Designing an antibody Fv against a Sordariomycetidae ankyrin

The target is an ankyrin from Sordariomycetidae.

Target sequence: MTSAVCARELLSRGADPNLIGPSGVSPLVSAIVSADEPSAATDLVEQLIGSGAYLTSDLLFVAAAPRVRQGPLVTALLLRKGLDPNVESAEWGTPLHRAVRAGKPDTVKALLDAGANPTARATGKHIGENKSPLEVAEAIGQW

Starting antibody Fv, numbered sequentially along each chain: VH: EVQLQESGAELMKPGASVKISCKATGYTFSDGYMEWIKQRPGHSLEWIGEIFLDDGSTYYNEKVKGKVTFTADASSNTAYMQLSSLTSEDSAVYYCARDVNGNMYWGQGTTLTVSS VL: DIELTQSPATLSVTPGDSVSLSCRASQSVEFEVHWYQQKSHESPRLLIKYASMLQSGIPSRFSGSGSGTDFTLSINSVETEDFGVYFCQQSVFEKWTFGGGTKLDIK

A model of the two together, with the target as the first chain:
């Protein structure tokens, strides 16, 4: 029995979907970064949201991280739940800026398909000042 | 079960080239990245770069630009790292590594000794 | 580039002691720090990912904490099998960076 299956069972019995676990991160963040299978990613994330897990704008940046295997599916799901694809972060600019910086073409495509603005200029600690996603790609040699 | 098997130890002369292999079993080869890491004796781990096994895209640490080339052969489930123009600073253990289903798997390491 | 500074470089302890190993990043890496153990003549082994997520099969005496720039690996009641070198690693960018390591030695 996997951790995802155990988490689903506990949530179905009324466990708090926002309870910080012994690992120190929220259940939603943990689900997003751990999901390897497409159905596991979407089912567990949907269950957490349906049980009252907080949808925060930083989740789009978590889904855009380089090693989040189901990033495209989770990105689409979060946007369907109402997150703004053009939200800004002091660290990364927009989620599209982060996905480009991470070199993840499938996540970039998912963000663009969901309405992320490819010409948006943003400032971010890890991307520089007043840059578009294209300018980030050029700066890291990813054209 | 996921396993990464690297090629055997190499003793090389300065100026030569060497190709280290990493054969994968127990997973779909083209699904994700293969990482390459260097460790000189008594030193920390140094990331060399990665290859996306689906399309062969590579990303190198700029410190090794021009020295290292990654390739992969899906038919044999094998990734390769070639080092050129060897110097004594290339003497190290070289690891291949891969994240599969949230778990990190490492090859056993290939010891490269470059000696005049 | 992000630099990770681990301290102390060496920590000598008696089995049964509890210890904390520090990893400090030169700029924020949020929670994207991972911890590895490397025993003599072995490949590294992932202990903790994303600052605090304990990997399957790793003893519960290991724990991780921190965010931003300051991260800690804690070992409660060190056992003889725990001696070796510990590395932190960041994955905020596609370029990975490892810390210099902390050697955990028997006193």
């Amino acid at each position: 029995m996997t951790s995802a299956v155990c988490a689903r069972e506990l949530l179905s019995r009324g466990a708090d979907p926002n309870l910080i676990g012994p690992s120190g991160v929220s259940p939603l963040v943990s689900a997003i970064v751990s999901a390897d299978e497409p159905s596991a990613a979407t089912d567990l994330v949907e269950q957490l949201i349906g049980s009252g897990a907080y949808l925060t704008s930083d989740l789009l940046f978590v889904a855009a991280a380089p090693r989040v295997r189901q990033g495209p599916l989770v990105t689409a799901l979060l946007l369907r739940k109402g997150l703004d694809p053009n939200v800004e972060s002091a660290e990364w600019g927009t989620p599209l800026h982060r996905a480009v910086r991470a070199g993840k073409p499938d996540t970039v495509k998912a963000l663009l398909d969901a309405g992320a603005n490819p010409t948006a200029r943003a400032t971010g600690k890890h991307i520089g000042e007043n840059k578009s996603p294209l300018e980030v790609a050029e700066a890291i040699g990813q054209w | 079960e996921v396993q990464l098997q690297e090629s055997g130890a190499e003793l090389m002369k300065p100026g030569a080239s060497v190709k280290i292999s990493c054969k994968a079993t127990g997973y779909t080869f083209s699904d994700g990245y293969m990482e390459w890491i260097k460790q000189r004796p008594g030193h920390s781990l140094e990331w060399i770069g990665e290859i996306f096994l689906d399309d062969g895209s590579t990303y190198y640490n700029e410190k090794v630009k021009g020295k290292v080339t990654f390739t992969a052969d899906a038919s044999s489930n094998t990734a390769y790292m070639q080092l050129s123009s060897l110097t004594s600073e290339d003497s190290a253990v070289y690891y291949c590594a891969r994240d599969v289903n949230g778990n990190m798997y490492w090859g056993q390491g290939t010891t490269l000794t470059v000696s005049s | 580039d992000i630099e990770l500074t681990q301290s102390p470089a060496t920590l000598s302890v008696t089995p049964g002691d509890s210890v904390s190993l520090s990893c400090r990043a030169s700029q924020s890496v949020e929670f994207e720090v991972h911890w590895y153990q490397q025993k003599s003549h072995e490949s590294p082994r992932l202990l903790i990912k994303y600052a605090s997520m304990l990997q399957s099969g790793i003893p519960s005496r290991f724990s991780g904490s921190g965010s931003g720039t300051d991260f800690t690996l804690s070992i409660n009641s060190v056992e003889t099998e725990d001696f070796g070198v510990y590395f932190c690693q960041q994955s905020v960018f596609e370029k990975w960076t490892f810390g210099g390591g902390t050697k955990l030695d028997i006193k």

All structures, and all verdicts on whether a change helps or hurts binding, are computed rather than measured.

1. The first variant combines heavy-chain Asp31→Gly and Asn101→His with light-chain Glu32→Gln. The starting design cannot be placed reliably on the target, so the old residues have no known partners. The variant is predicted to bind worse. Its own placement is also uncertain, leaving no contacts to explain the result, and the starting design remains the incumbent.

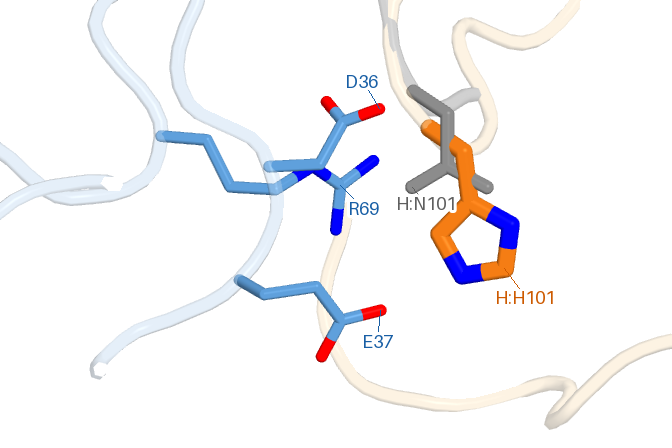
Heavy-chain Asn101→His with target Asp36, Glu37 and Arg69, showing the old side chain in gray, the new one in orange and the target residues in blue. The close-ups each come from a single predicted structure, whose polar contacts are dashed; the discussion ignores those that don't recur across predictions.

2. Heavy-chain Asp99→Asn and Met104→Leu join light-chain Phe93→Ile, altering the third binding loop of each chain, again with no known contacts to start from. The swaps are predicted to be damaging and are dropped. They remove a charge and an aromatic ring, but without a dependable structure the cause stays open.

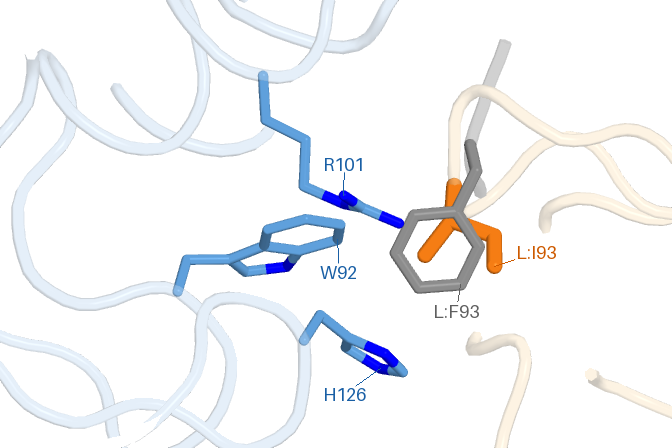
Light-chain Phe93→Ile with target Trp92, Arg101 and His126.

3. Heavy-chain Asp31→Lys reverses a charge, and light-chain Ser52→Glu adds one. Neither old residue has an assignable partner. This variant is predicted to bind far better and becomes the incumbent. A defined complex now emerges, with light-chain Glu52 lying against target Gly21, Pro22, Ser23 and Val25 and hydrogen bonding to the backbone of that valine. Glutamate reaches farther than serine, and its carboxylate suits the exposed backbone NH groups of a loop. It is the likelier contributor, since heavy-chain Lys31 makes no consistent contact, though the swaps are not separated here.

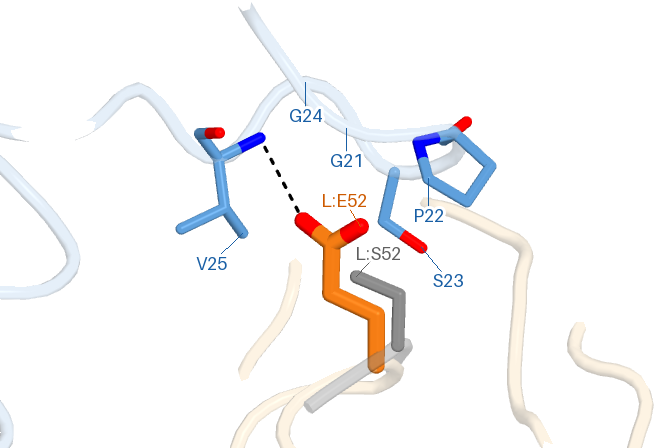
Light-chain Ser52→Glu with the target loop from Gly21 to Val25.

4. The light chain takes Lys49→Asn, Phe93→Met and Trp96→Gln. In the incumbent, the lysine grazes target Val33 and Ser34, the phenylalanine rests against target Trp92, Arg101 and His126, and the tryptophan lies against target Arg67. The combination is predicted to be severely damaging, and the variant has no reliable placement. Aromatic faces pair well with arginines and other rings, so losing both plausibly removes important support.

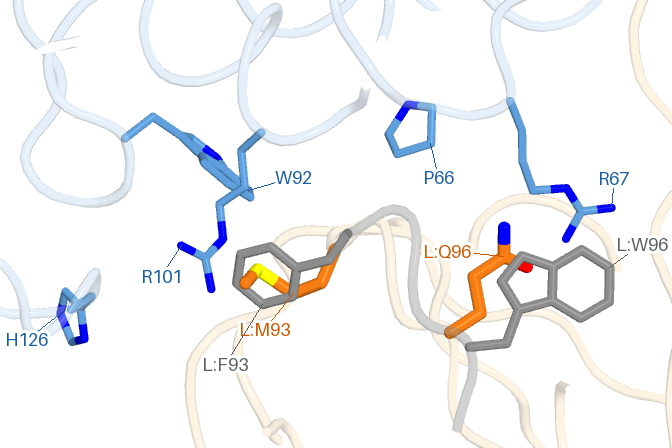
Light-chain Phe93→Met and Trp96→Gln with target Pro66, Arg67, Trp92, Arg101 and His126.

5. Next come heavy-chain Phe52→Asn, at a position with no regular contact, and light-chain Glu30→Ser and Val92→Ala. Light-chain Glu30 forms a salt bridge with target Arg98 and a hydrogen bond with target Trp92, but sits near the like charge of target Glu91. Light-chain Val92 touches target Trp92 and bonds through its backbone to target Arg98. The swaps are predicted to be advantageous, and all are carried forward. The alanine keeps the backbone bond, while the serine and asparagine find no lasting partners. Light-chain Ser28 gains a hydrogen bond to target Glu91, and light-chain Phe31 meets target Val33. Relief of charge repulsion may outweigh the lost bonds.

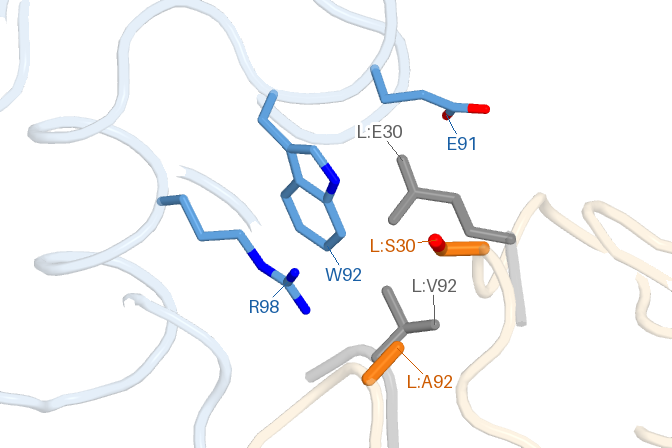
Light-chain Val92→Ala and Glu30→Ser with target Glu91, Trp92 and Arg98.

6. Heavy-chain Val100→Gly and Gly102→Glu replace a valine that brushes target Arg69 and a glycine whose backbone bonds to target Asp36. The pair is predicted to be tolerated, with no clear gain, so the incumbent stays. The new glycine skims target Asp36, and the glutamate has no stable contact. Heavy-chain Asp99 gains a salt bridge to target Arg67 as light-chain Glu94 loses its backbone bond to that residue, suggesting that gains and losses roughly cancel.

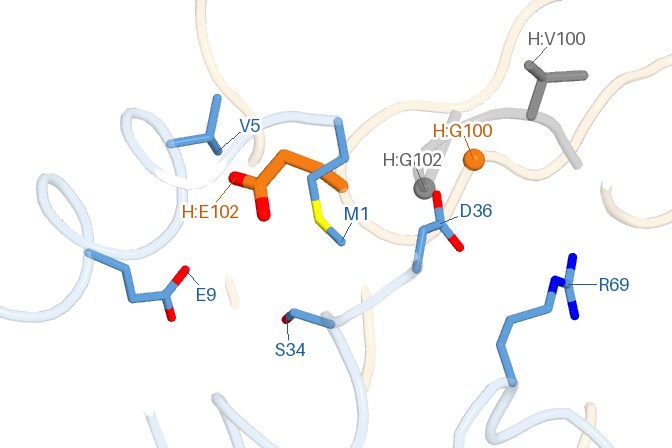
Heavy-chain Gly102→Glu and Val100→Gly with target Met1, Val5, Glu9, Ser34, Asp36 and Arg69.

7. Light-chain Gln55→Glu changes a residue with no consistent partner, while light-chain Phe93→Pro replaces the ring against target Trp92, Arg101 and His126. The variant is predicted to bind far worse and yields no trustworthy complex. Proline lacks the aromatic surface and restricts the backbone, either of which could unsettle this loop, although the added charge may also matter.

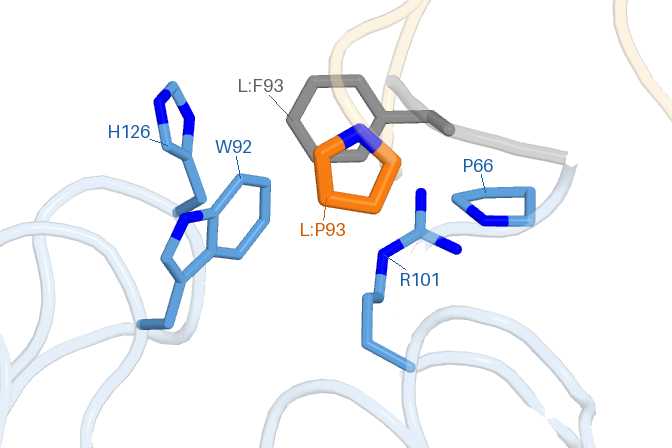
Light-chain Phe93→Pro with target Pro66, Trp92, Arg101 and His126.

8. The heavy chain receives Lys31→Asp, Tyr33→Trp and Asp99→Asn. Of the old residues, only Asp99 engages the target, through a backbone bond to its Arg69. Together the swaps are predicted to be damaging. The asparagine keeps that bond, and the tryptophan makes no lasting contact. Heavy-chain Asp31 forms a salt bridge with target Arg69 but also approaches target Glu37, and light-chain Phe31 leaves target Val33. Repulsion between the acids or the lost charge at heavy-chain position 99 could be responsible.

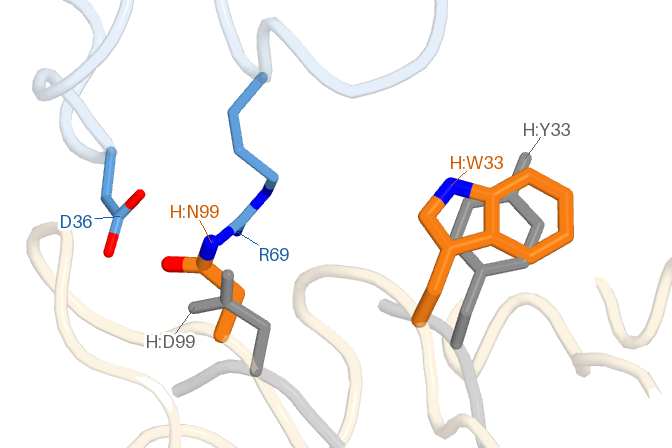
Heavy-chain Asp99→Asn and Tyr33→Trp with target Asp36 and Arg69.

9. Heavy-chain Glu50→Gln and Val100→Trp accompany light-chain Ala51→Tyr. The glutamate forms a salt bridge with target Arg67, while the valine and alanine lightly touch target Arg69 and Ser23, respectively. This set is predicted to bind much worse, and its position on the target becomes uncertain. Neutralizing the acid would remove the salt bridge, and the large rings may not fit where small side chains sat.

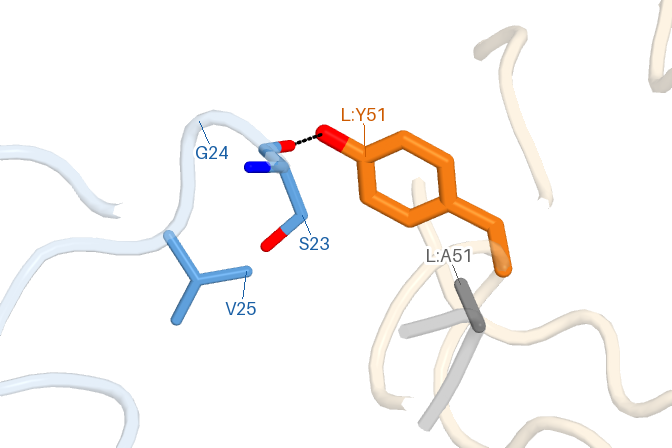
Light-chain Ala51→Tyr with target Ser23, Gly24 and Val25.

10. Heavy-chain Lys31→Asp returns, now with heavy-chain Gly32→Tyr. Neither old residue regularly touches the target. The swaps are predicted to be tolerated, leaving binding about level, and are not kept. The tyrosine settles against target Asp36 and the aspartate grazes target Arg69. Light-chain Met53 picks up target Ser30 while light-chain Phe31 loses target Val33. Lysine at heavy-chain position 31 thus looks dispensable, which supports light-chain Glu52 as the main contributor in variant 3.

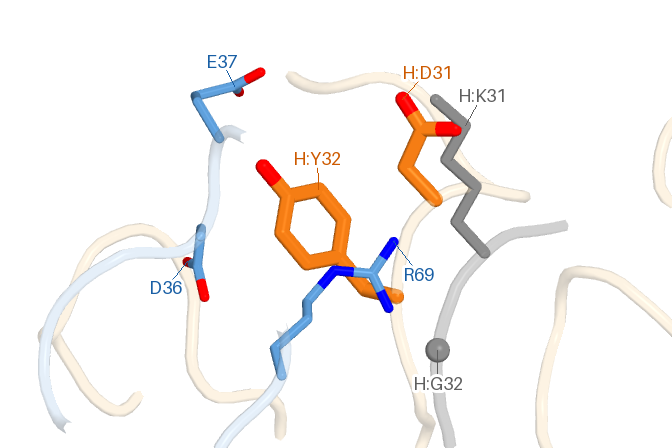
Heavy-chain Gly32→Tyr and Lys31→Asp with target Asp36, Glu37 and Arg69.

11. This variant makes light-chain Ser28→Ala and Glu52→Gln. The serine hydrogen bonds to target Glu91 and, through its backbone, to target His126. The glutamate lies along the target's Gly21 to Val25 loop, bonding to the backbone at Ser23 and Val25. The pair is predicted to be strongly damaging. The alanine still touches target Glu91 and the glutamine target Ser23, but those hydrogen bonds all vanish, and light-chain Ser65 and Gly66 also lose hold of the loop. Glutamine is nearly the same size as glutamate, so the loop probably favors a charged hydrogen bond acceptor. The missing serine hydroxyl may share the blame.

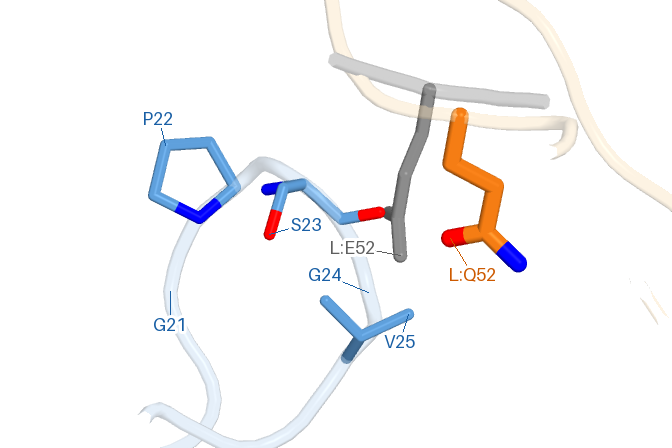
Light-chain Glu52→Gln with target residues Gly21 through Val25.

12. Heavy-chain Tyr33→Trp and Leu53→Pro, both at positions without regular contacts, are combined with light-chain Phe93→Ala, at the ring that meets target Trp92, Arg101 and His126. The variant is predicted to bind far worse, with no dependable placement. A methyl group cannot cover the surface that a phenyl ring does, which is a likely cause, though proline could also distort its heavy-chain loop.

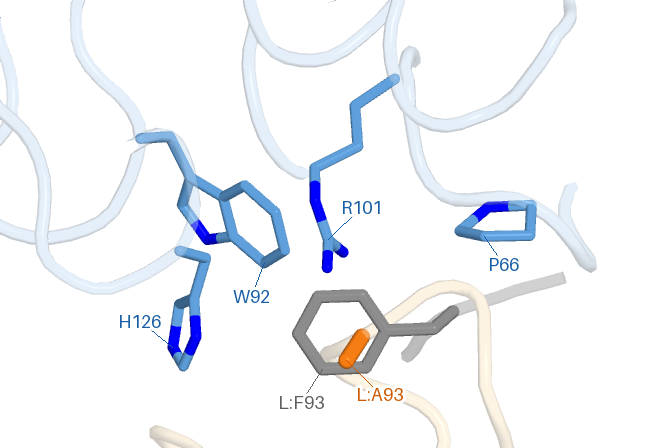
Light-chain Phe93→Ala with target Pro66, Trp92, Arg101 and His126.

13. Heavy-chain Asn101→Met comes with light-chain Phe93→His and Trp96→Gln. The asparagine brushes target Asp36, the phenylalanine sits against target Trp92, Arg101 and His126, and the tryptophan contacts target Arg67. The swaps are predicted to be damaging. Methionine gains packing and a backbone bond with target Asp36, but histidine loses target Arg101. Glutamine still touches target Arg67, yet that arginine loses its bonds to heavy-chain Glu50 and light-chain Glu94. A looser hold on both arginines may explain the decline.

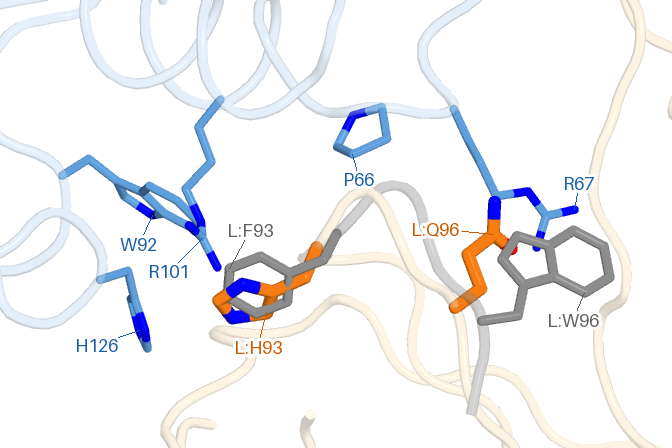
Light-chain Phe93→His and Trp96→Gln with target Pro66, Arg67, Trp92, Arg101 and His126.

14. Heavy-chain Glu35→Arg and Asp99→Asn are tried with light-chain Ala92→Arg. The glutamate forms a salt bridge with target Arg67, and the aspartate and alanine backbones bond to target Arg69 and Arg98, respectively. The result is predicted to bind far worse and cannot be positioned reliably. Each swap makes the antibody more positive near a target arginine, so electrostatic repulsion is a reasonable inference, perhaps compounded by crowding.

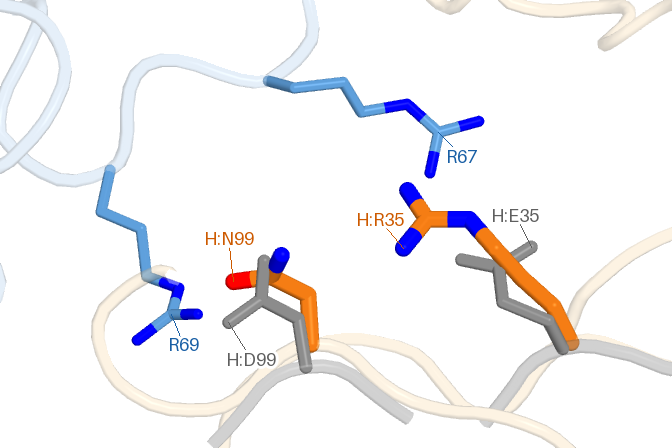
Heavy-chain Asp99→Asn and Glu35→Arg, laid onto the incumbent's pose, with target Arg67 and Arg69.

15. Heavy-chain Gly32→Tyr and Tyr33→Trp are joined by light-chain Val29→Ile. None of the old residues holds a consistent target contact. This variant is predicted to bind better and becomes the incumbent. The tyrosine lies against target Asp36 and Arg69, the tryptophan just reaches that arginine, and the isoleucine has no regular partner. Light-chain Glu94 gains a salt bridge to target Arg67, and light-chain Met53 meets target Val25 and Ser30, although light-chain Phe31 leaves target Val33. The added aromatic surface probably helps, but the same tyrosine brought no net gain in variant 10, so the benefit may depend on the combination.

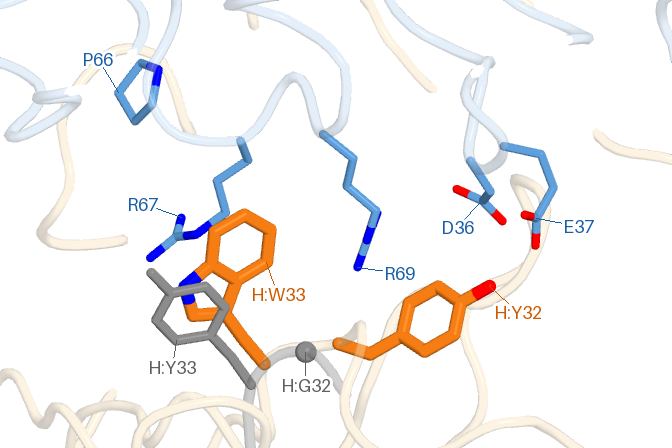
Heavy-chain Gly32→Tyr and Tyr33→Trp with target Asp36, Glu37, Pro66, Arg67 and Arg69.

16. Heavy-chain Leu53→Pro and Asp99→Asn accompany light-chain Phe93→Ala. The leucine has no lasting contact, the aspartate's backbone bonds to target Arg69, and the phenylalanine rests on target Trp92 and Arg101. The swaps are predicted to be severely damaging. The proline finds no partner, the asparagine loses the backbone bond, and the alanine only skims target Pro66 and Arg67. Lost aromatic packing again seems a likely cause, though the heavy-chain swaps may contribute.

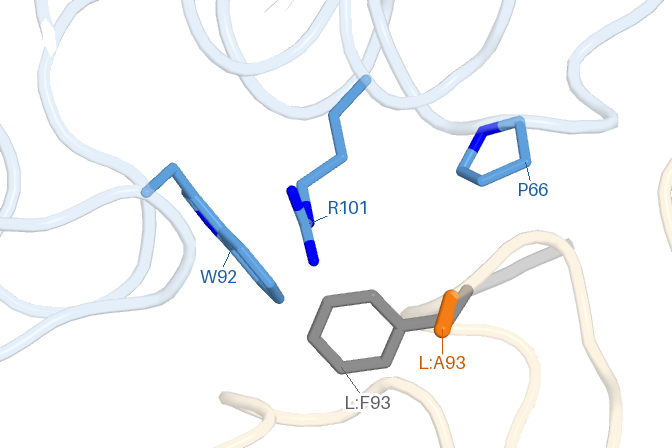
Light-chain Phe93→Ala with target Pro66, Trp92 and Arg101.

The best design overall is variant 15. It carries heavy-chain Asp31→Lys, Gly32→Tyr, Tyr33→Trp and Phe52→Asn, plus light-chain Val29→Ile, Glu30→Ser, Ser52→Glu and Val92→Ala. It is predicted to bind far better than the start, with moderate confidence in the modelled interface.

Final sequence: VH: EVQLQESGAELMKPGASVKISCKATGYTFSKYWMEWIKQRPGHSLEWIGEINLDDGSTYYNEKVKGKVTFTADASSNTAYMQLSSLTSEDSAVYYCARDVNGNMYWGQGTTLTVSS VL: DIELTQSPATLSVTPGDSVSLSCRASQSISFEVHWYQQKSHESPRLLIKYAEMLQSGIPSRFSGSGSGTDFTLSINSVETEDFGVYFCQQSAFEKWTFGGGTKLDIK

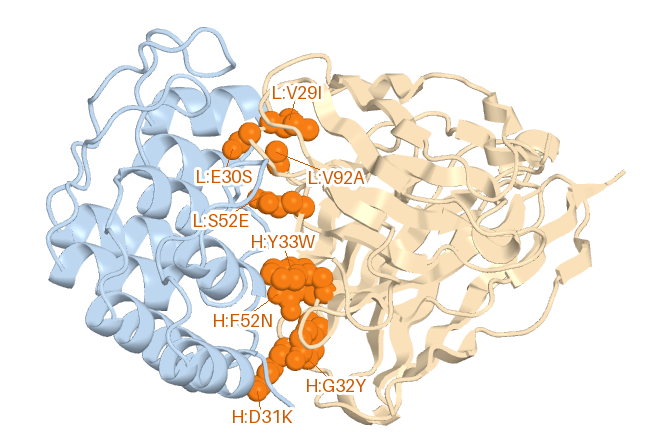
The whole final complex, with the target in pale blue, the antibody in pale orange and the side chains that differ from the start as orange spheres.

What does this target want from a binder? The predictions favor acids facing its arginines and its exposed loop backbone. Light-chain Glu52 bonds to the backbone of target Ser23 and Val25. Heavy-chain Glu35 and Glu50 and light-chain Glu94 surround target Arg67, while light-chain Glu32 pairs with target Arg98. Near the acidic target Glu91, small neutral polar residues appear preferable, as with light-chain Ser28 and Ser30.

They also favor aromatic packing: light-chain Phe93 against target Trp92 and Arg101, light-chain Trp96 against target Arg67, and heavy-chain Tyr32 against target Asp36 and Arg69, which also receive backbone bonds from heavy-chain Asn101 and Asp99. Light-chain Phe31, Tyr50 and Met53 cover the hydrophobic patch of target Val25, Val29 and Val33.

Because the swaps came in groups, the cautions are inferences. Every variant that replaces light-chain Phe93 or Trp96, or neutralizes heavy-chain Asp99, is predicted to bind worse. The predictions also argue against turning light-chain Glu52 or heavy-chain Glu50 into an amide, and against placing positive charge beside the target's arginines.